Side-chain swaps in a nanobody against a Tsi6 domain-containing protein

The target was a Tsi6 domain-containing protein from Pseudomonas: MKPTTPLGYVQKAIDITAQRNKACPAYPIYGMLLNQLDYVKAVFEGREQDKSKLHQLSIGAIASKDFEENDPELARALKDAYYVAIQSARGLKVQLPD

The starting nanobody, numbered sequentially along its chain, was: EVQLVESGGGLVQPGGSLRLSCAASGRTSYIYLMAWFRQAPGQEREFVAGINAPGTRILYADSVRGRFTNSRDNSKNTLYLQMNSLRAEDTAVYYCAATTRIRGTRGRRLESYGYWGQGTLVTVSS

Every structure and binding outcome here was predicted by modeling, and none was measured.

The first trial swapped the nanobody's serine 29 to glutamate and glycine 104 to arginine, which was predicted to disfavor complex formation. Glu29 packed against target Ala26, and the Arg104 backbone hydrogen-bonded to target Asp66. However, Arg104 also brought a positive charge near target Lys65, and repulsion may have outweighed those gains. The starting design remained the baseline, the best design so far and the one on which new swaps were made.

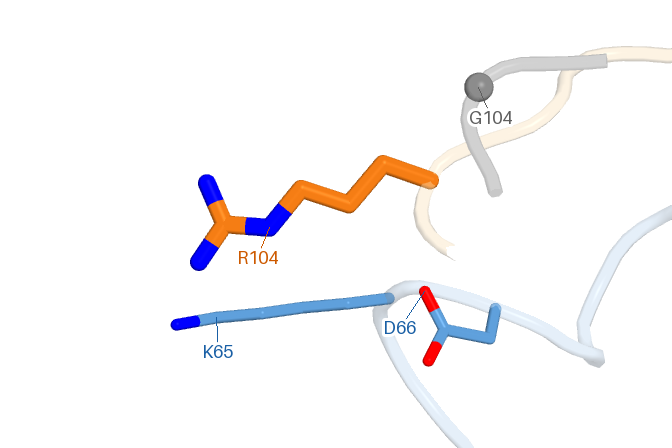
Glycine 104 to arginine, with the old residue in gray, the new in orange, and target Lys65 and Asp66 in blue. Dashes in these pictures mark polar contacts in a single prediction; the text follows the consensus of the predictions, so the two can differ.

With arginine 103 to tyrosine and arginine 106 to lysine, the modeled interaction lost much of its strength against the baseline. These CDR3 arginines had formed salt bridges with target Asp66 and Glu69, respectively, and the variant could not be placed reliably. Lysine kept the charge that tyrosine lacked, making position 103 the likelier culprit, though the two effects were not separated.

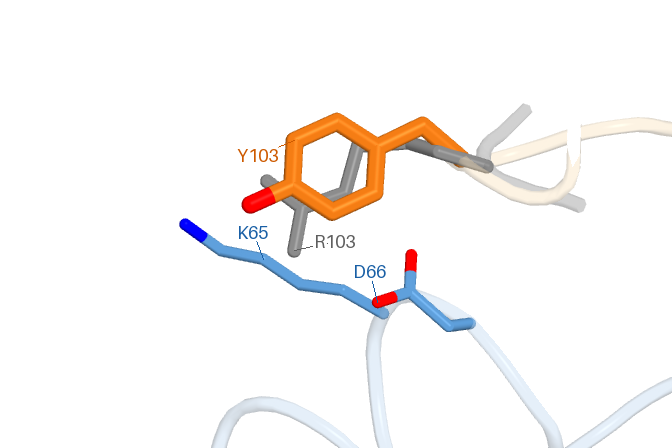
Arginine 103 to tyrosine, with target Lys65 and Asp66.

For tyrosine 32 to phenylalanine, the prediction was a large loss in affinity. In CDR1, Tyr32 had rested against target Tyr27 and Asn70, with a backbone hydrogen bond to the former. Removing just its hydroxyl left no dependable binding geometry. That group may have suited the polar surroundings, but the contacts did not explain so large an effect.

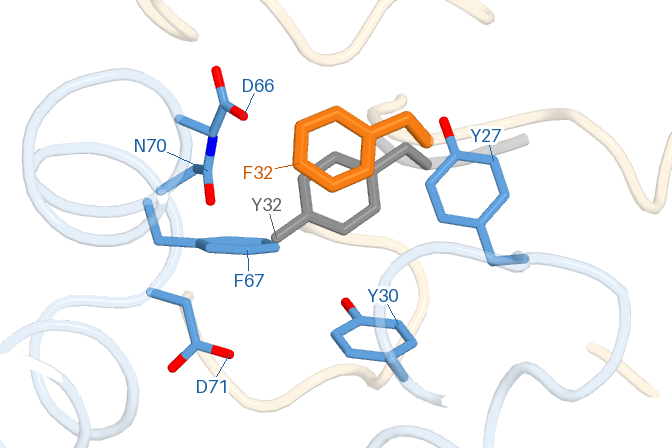
Tyrosine 32 to phenylalanine, among target residues including Tyr27, Asn70 and Asp71.

Swapping isoleucine 31 to valine and proline 54 to isoleucine was predicted to strongly disfavor complex formation. Ile31 had only grazed target Tyr27, whereas Pro54 in CDR2 had nestled against target Arg20 and Cys24. The variant found no convincing fit, perhaps because proline's compact, rigid ring had shaped the loop.

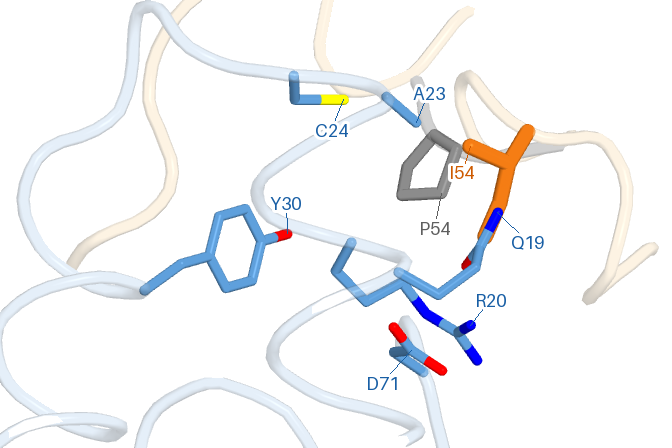
Proline 54 to isoleucine, with target residues including Arg20, Ala23 and Cys24.

The variant combining proline 54 to histidine with arginine 106 to tyrosine made a far weaker predicted interaction than the baseline. It gave up both the proline against target Arg20 and Cys24 and the charge paired with target Glu69. Its placement was uncertain, and either swap could have been responsible.

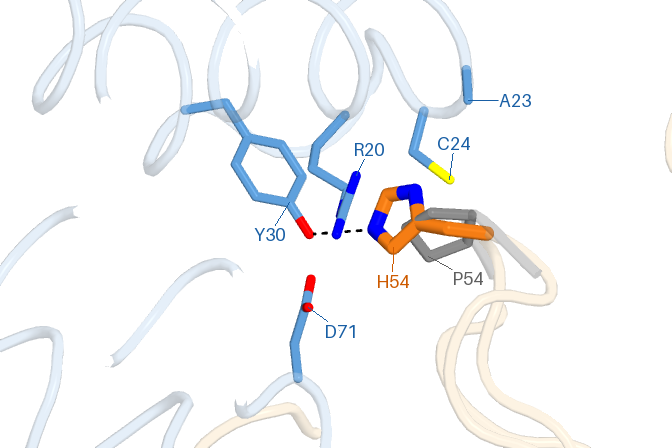
Proline 54 to histidine, with target residues including Arg20, Cys24 and Asp71.

Serine 29 to isoleucine with tyrosine 32 to histidine read as a large loss in computed affinity. Ser29 had scarcely reached the target, so suspicion fell on histidine, whose smaller, more polar ring might not replace tyrosine against target Tyr27 and Asn70. No trustworthy structure emerged to check this.

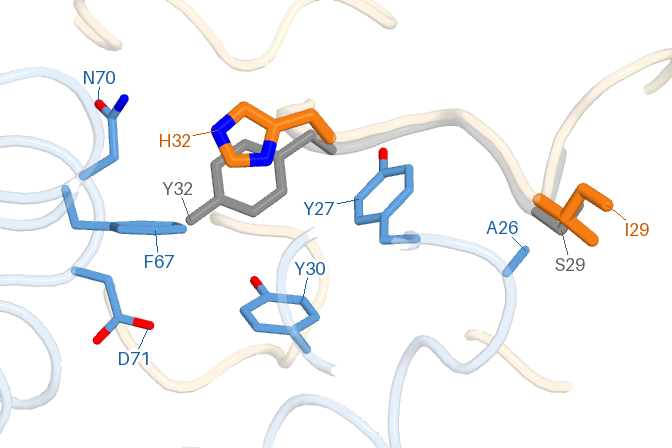
Tyrosine 32 to histidine and serine 29 to isoleucine, with target residues including Ala26, Tyr27 and Asn70.

Threonine 56 to serine was expected to leave complex formation about the same. Serine kept the packing against target Arg20 and made hydrogen bonds to target Arg20 and Asp71. New hydrogen bonds often just replace bonds to water, which may be why these brought no clear benefit. The swap was not kept.

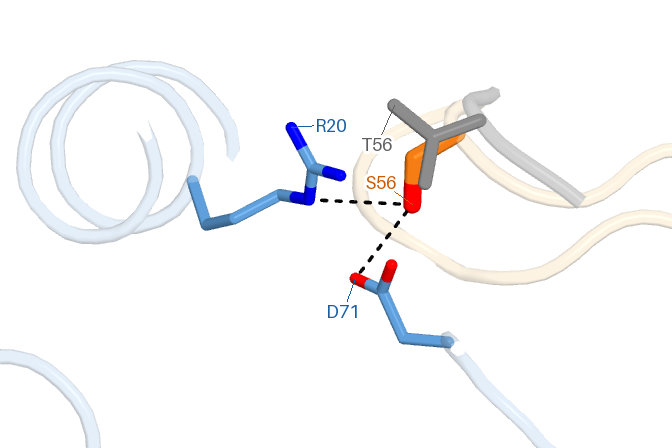
Threonine 56 to serine, with target Arg20 and Asp71.

With arginine 103 to proline, the modeled interaction fell far below the baseline, and no reliable complex emerged. This single swap showed that position 103 mattered in its own right. Proline could not replace the salt bridge to target Asp66, though it may also have distorted the loop.

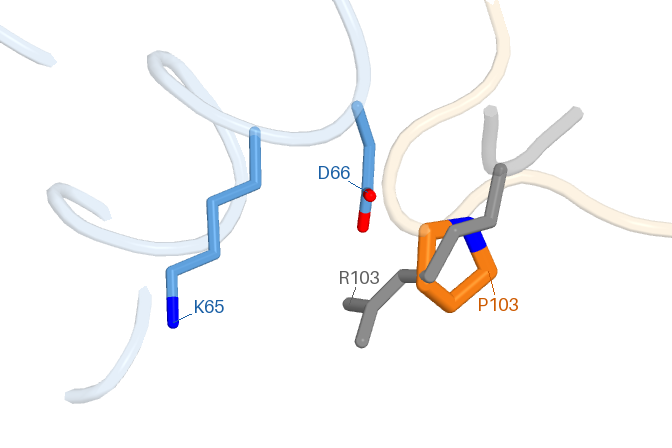
Arginine 103 to proline, with target Lys65 and Asp66.

For arginine 57 to lysine with serine 112 to aspartate, the prediction was a loss in affinity. Arg57 had hydrogen-bonded to the backbone of target Glu69 and lain against target Asn70 and Pro72, while lysine kept only the Asn70 contact. Nanobody position 112 had no lasting contact before or after, so the loss plausibly came from giving up arginine's longer reach and flat guanidinium group.

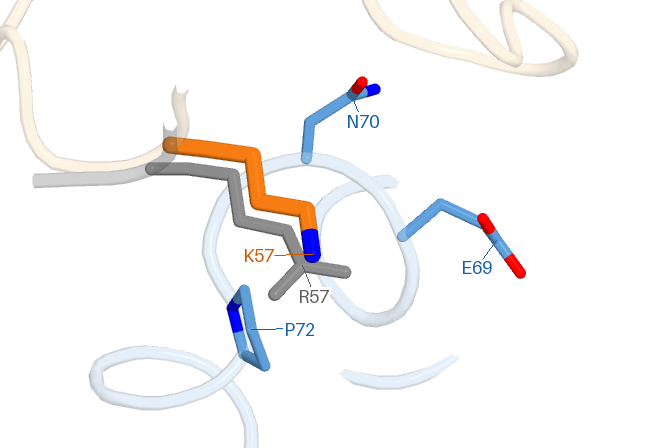
Arginine 57 to lysine, with target Glu69, Asn70 and Pro72.

Alanine 53 to leucine with arginine 103 to phenylalanine was computed to strongly disfavor complex formation. Ala53 had only brushed target Cys24, while phenylalanine removed the charge facing target Asp66. The variant had no well-defined placement, echoing the earlier Arg103 swaps, although leucine may have contributed.

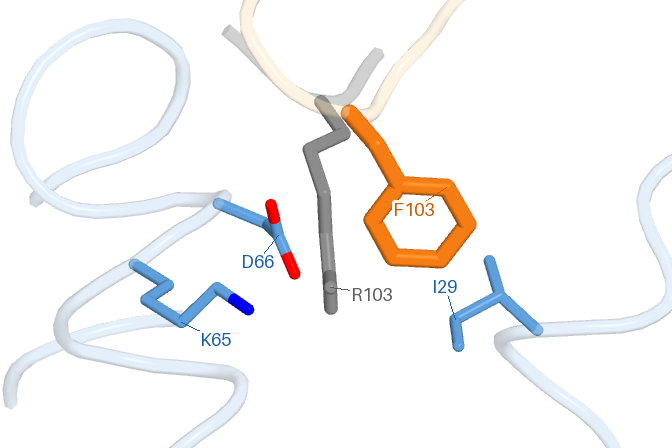
Arginine 103 to phenylalanine, with target Ile29, Lys65 and Asp66.

The alanine 53 to isoleucine variant lost a great deal of predicted strength against the baseline. Alanine's faint contact with target Cys24 did not account for this, and the variant could not be positioned with confidence. Isoleucine, which branches close to the backbone, may have crowded this turn of CDR2.

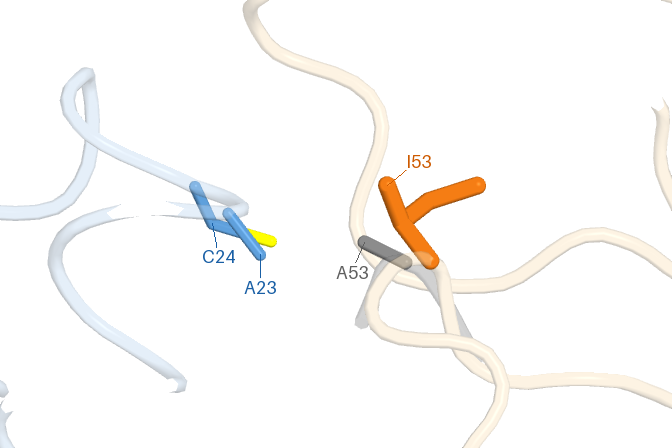
Alanine 53 to isoleucine, with target Ala23 and Cys24.

Arginine 103 to aspartate with glycine 104 to aspartate read as a large loss in modeled affinity. Two negative charges now occupied the stretch that had formed a salt bridge with target Asp66. Repulsion was a reasonable inference, although the new contacts could not be established.

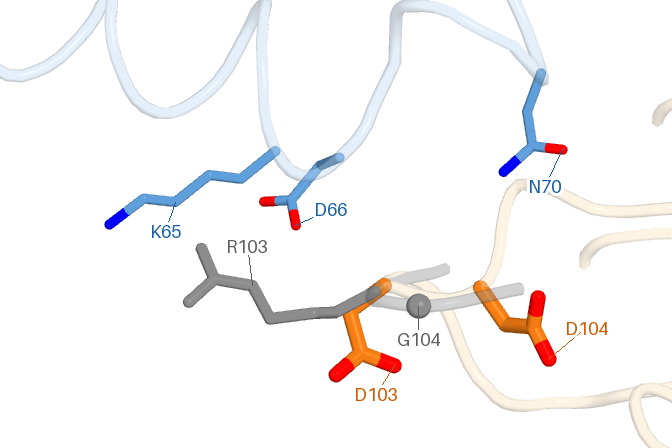
Arginine 103 to aspartate and glycine 104 to aspartate, overlaid on the baseline's pose, with target Lys65, Asp66 and Asn70.

Tyrosine 30 to glycine with glycine 107 to leucine was predicted to strongly favor complex formation. Nanobody Tyr30 had leaned on target Ala26 and made a backbone hydrogen bond to target Tyr27, which glycine only skimmed. Meanwhile, where Gly107 had hardly met the target, Leu107 packed against target Asn70 and made backbone hydrogen bonds to target Glu69 and Asn70.

Neighboring CDR3 contacts changed too. Arg103 gained packing against target Ile29, Arg108 against target Glu69, and the Gly104 backbone bonded to target Asp66, although Ile102 lost its contact with that aspartate. Leucine may have steadied a flexible loop, but neither swap was tested alone. Both were carried into the new baseline.

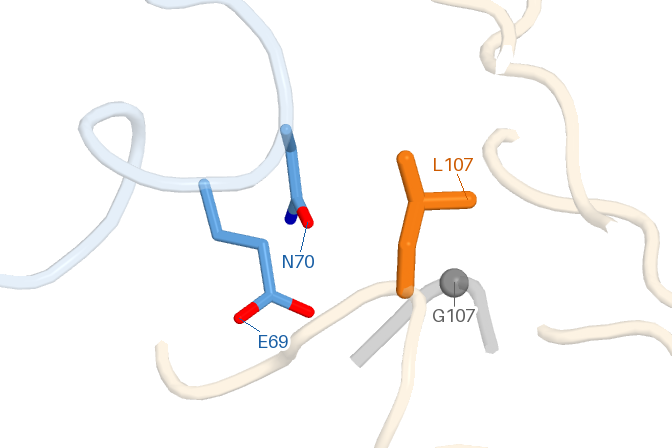
Glycine 107 to leucine, with target Glu69 and Asn70.

With threonine 105 to valine, the modeled interaction gained strength over that baseline. Thr105 had hydrogen-bonded to target Asn70 through both backbone and side chain. Valine kept only the backbone bond, while nanobody Ile102 gained packing against target Tyr30. The hydroxyl was apparently dispensable, and a nonpolar group of similar shape may have seated the loop better. Val105 joined the baseline.

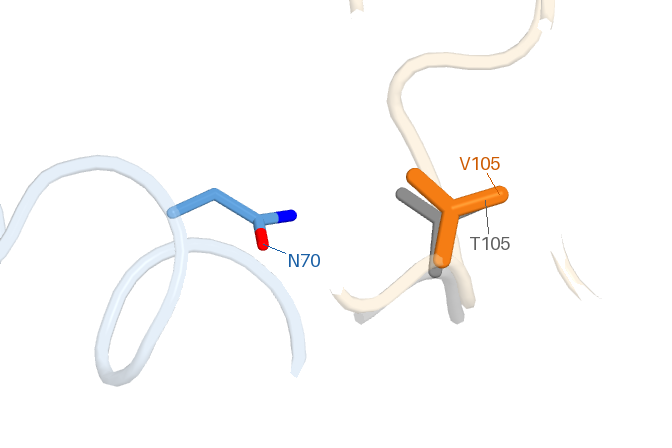
Threonine 105 to valine, with target Asn70.

For alanine 53 to leucine with threonine 56 to tyrosine, the prediction was a loss in affinity. In this baseline, Thr56 hydrogen-bonded to target Arg20 and Asp71. Tyrosine still packed against target Arg20 but traded both bonds for a hydrogen bond and packing with target Gln19, probably because its hydroxyl reached too far. Leu53 was accommodated but, like alanine, only grazed target Cys24. Neither swap was kept.

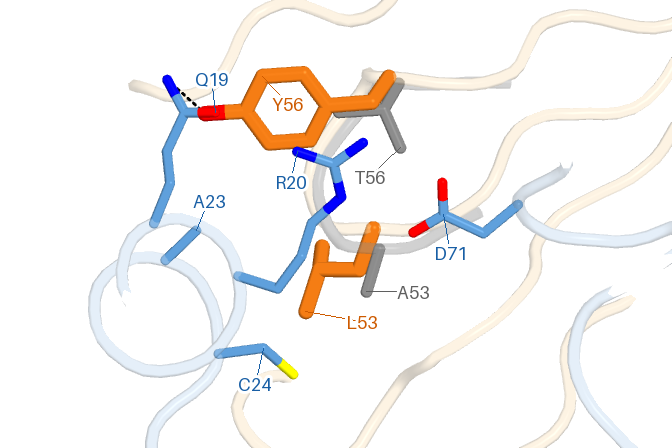
Threonine 56 to tyrosine and alanine 53 to leucine, with target residues including Gln19, Arg20, Cys24 and Asp71.

Arginine 108 to asparagine was expected to disfavor complex formation. Arg108 had held target Glu69 through a salt bridge, packing and a backbone hydrogen bond, whereas the shorter, neutral asparagine made no persistent contact. Nanobody Leu59 and Leu107 also lost contacts with that glutamate, and Thr56 lost its bond to target Arg20. The arginine thus seemed to brace the wider interface, and it stayed.

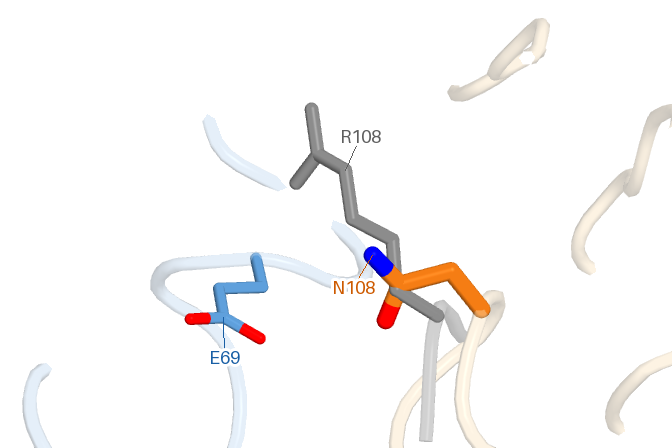
Arginine 108 to asparagine, with target Glu69.

The variant with serine 29 to phenylalanine and threonine 56 to serine lost predicted strength against the baseline. Ser56 preserved threonine's contacts, but Phe29 did not settle against the target. Backbone hydrogen bonds from nanobody Gly30, Ile31 and Tyr32 to target Tyr27 all disappeared. In return, Ile31 packed against target Ala26 and Tyr27, and the Ile102 backbone bonded to the latter. Since Ser56 alone had been neutral earlier, a shift of CDR1 caused by phenylalanine seemed the likelier explanation.

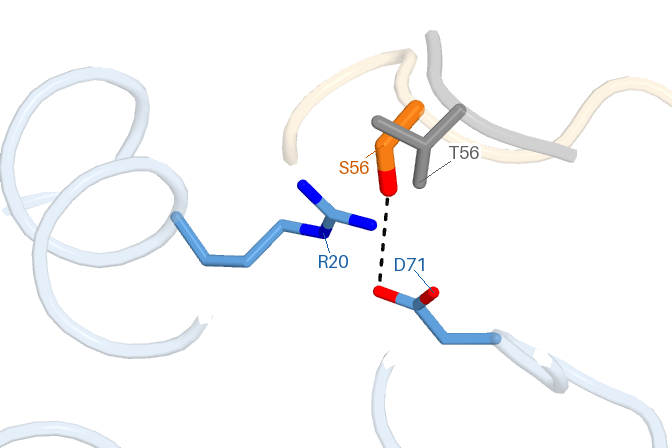
Threonine 56 to serine, with target Arg20 and Asp71.

The best design overall carried tyrosine 30 to glycine, threonine 105 to valine and glycine 107 to leucine. Its interface was modeled with confidence, and its predicted binding was far better than the starting design's.

Its sequence was: EVQLVESGGGLVQPGGSLRLSCAASGRTSGIYLMAWFRQAPGQEREFVAGINAPGTRILYADSVRGRFTNSRDNSKNTLYLQMNSLRAEDTAVYYCAATTRIRGVRLRRLESYGYWGQGTLVTVSS

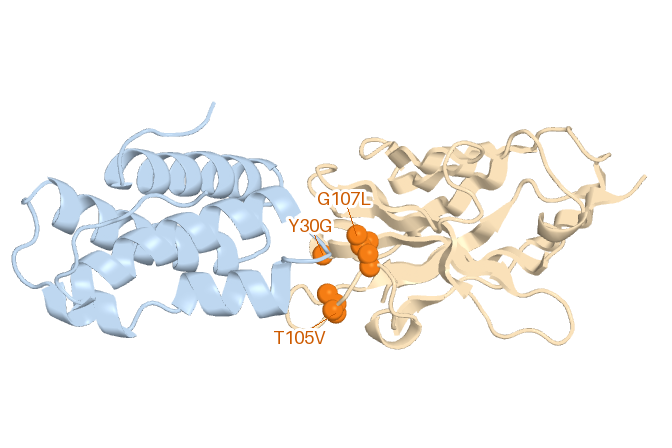
The whole final complex, with the target in pale blue, the nanobody in pale orange and the side chains changed from the start as orange spheres.

Taken together, the predictions favored a binder that met target Asp66 and Glu69 with long, positive side chains, Arg103 and Arg108. Between them, they favored Gly104 and the nonpolar Val105 and Leu107, whose backbones bonded to target Asp66, Glu69 and Asn70, although Leu107's benefit was seen only together with Gly30. Nearby, Ile102 supplied hydrophobic packing against target Tyr27, Ile29, Tyr30 and Phe67. In CDR1, the preferred arrangement was Tyr32 with a backbone able to reach target Tyr27. In CDR2, it was compact Ala53 and Pro54, a small hydroxyl-bearing residue at 56 facing target Arg20 and Asp71, and Arg57 reaching the backbone of target Glu69.

The predictions argued against replacing the binder's Arg103 or Arg108, removing the Tyr32 hydroxyl, or placing isoleucine at 53. With less certainty, because those swaps came in pairs, they also discouraged replacing Pro54 or Arg57, adding a charge at 104, and putting a bulky ring at 29 or 56.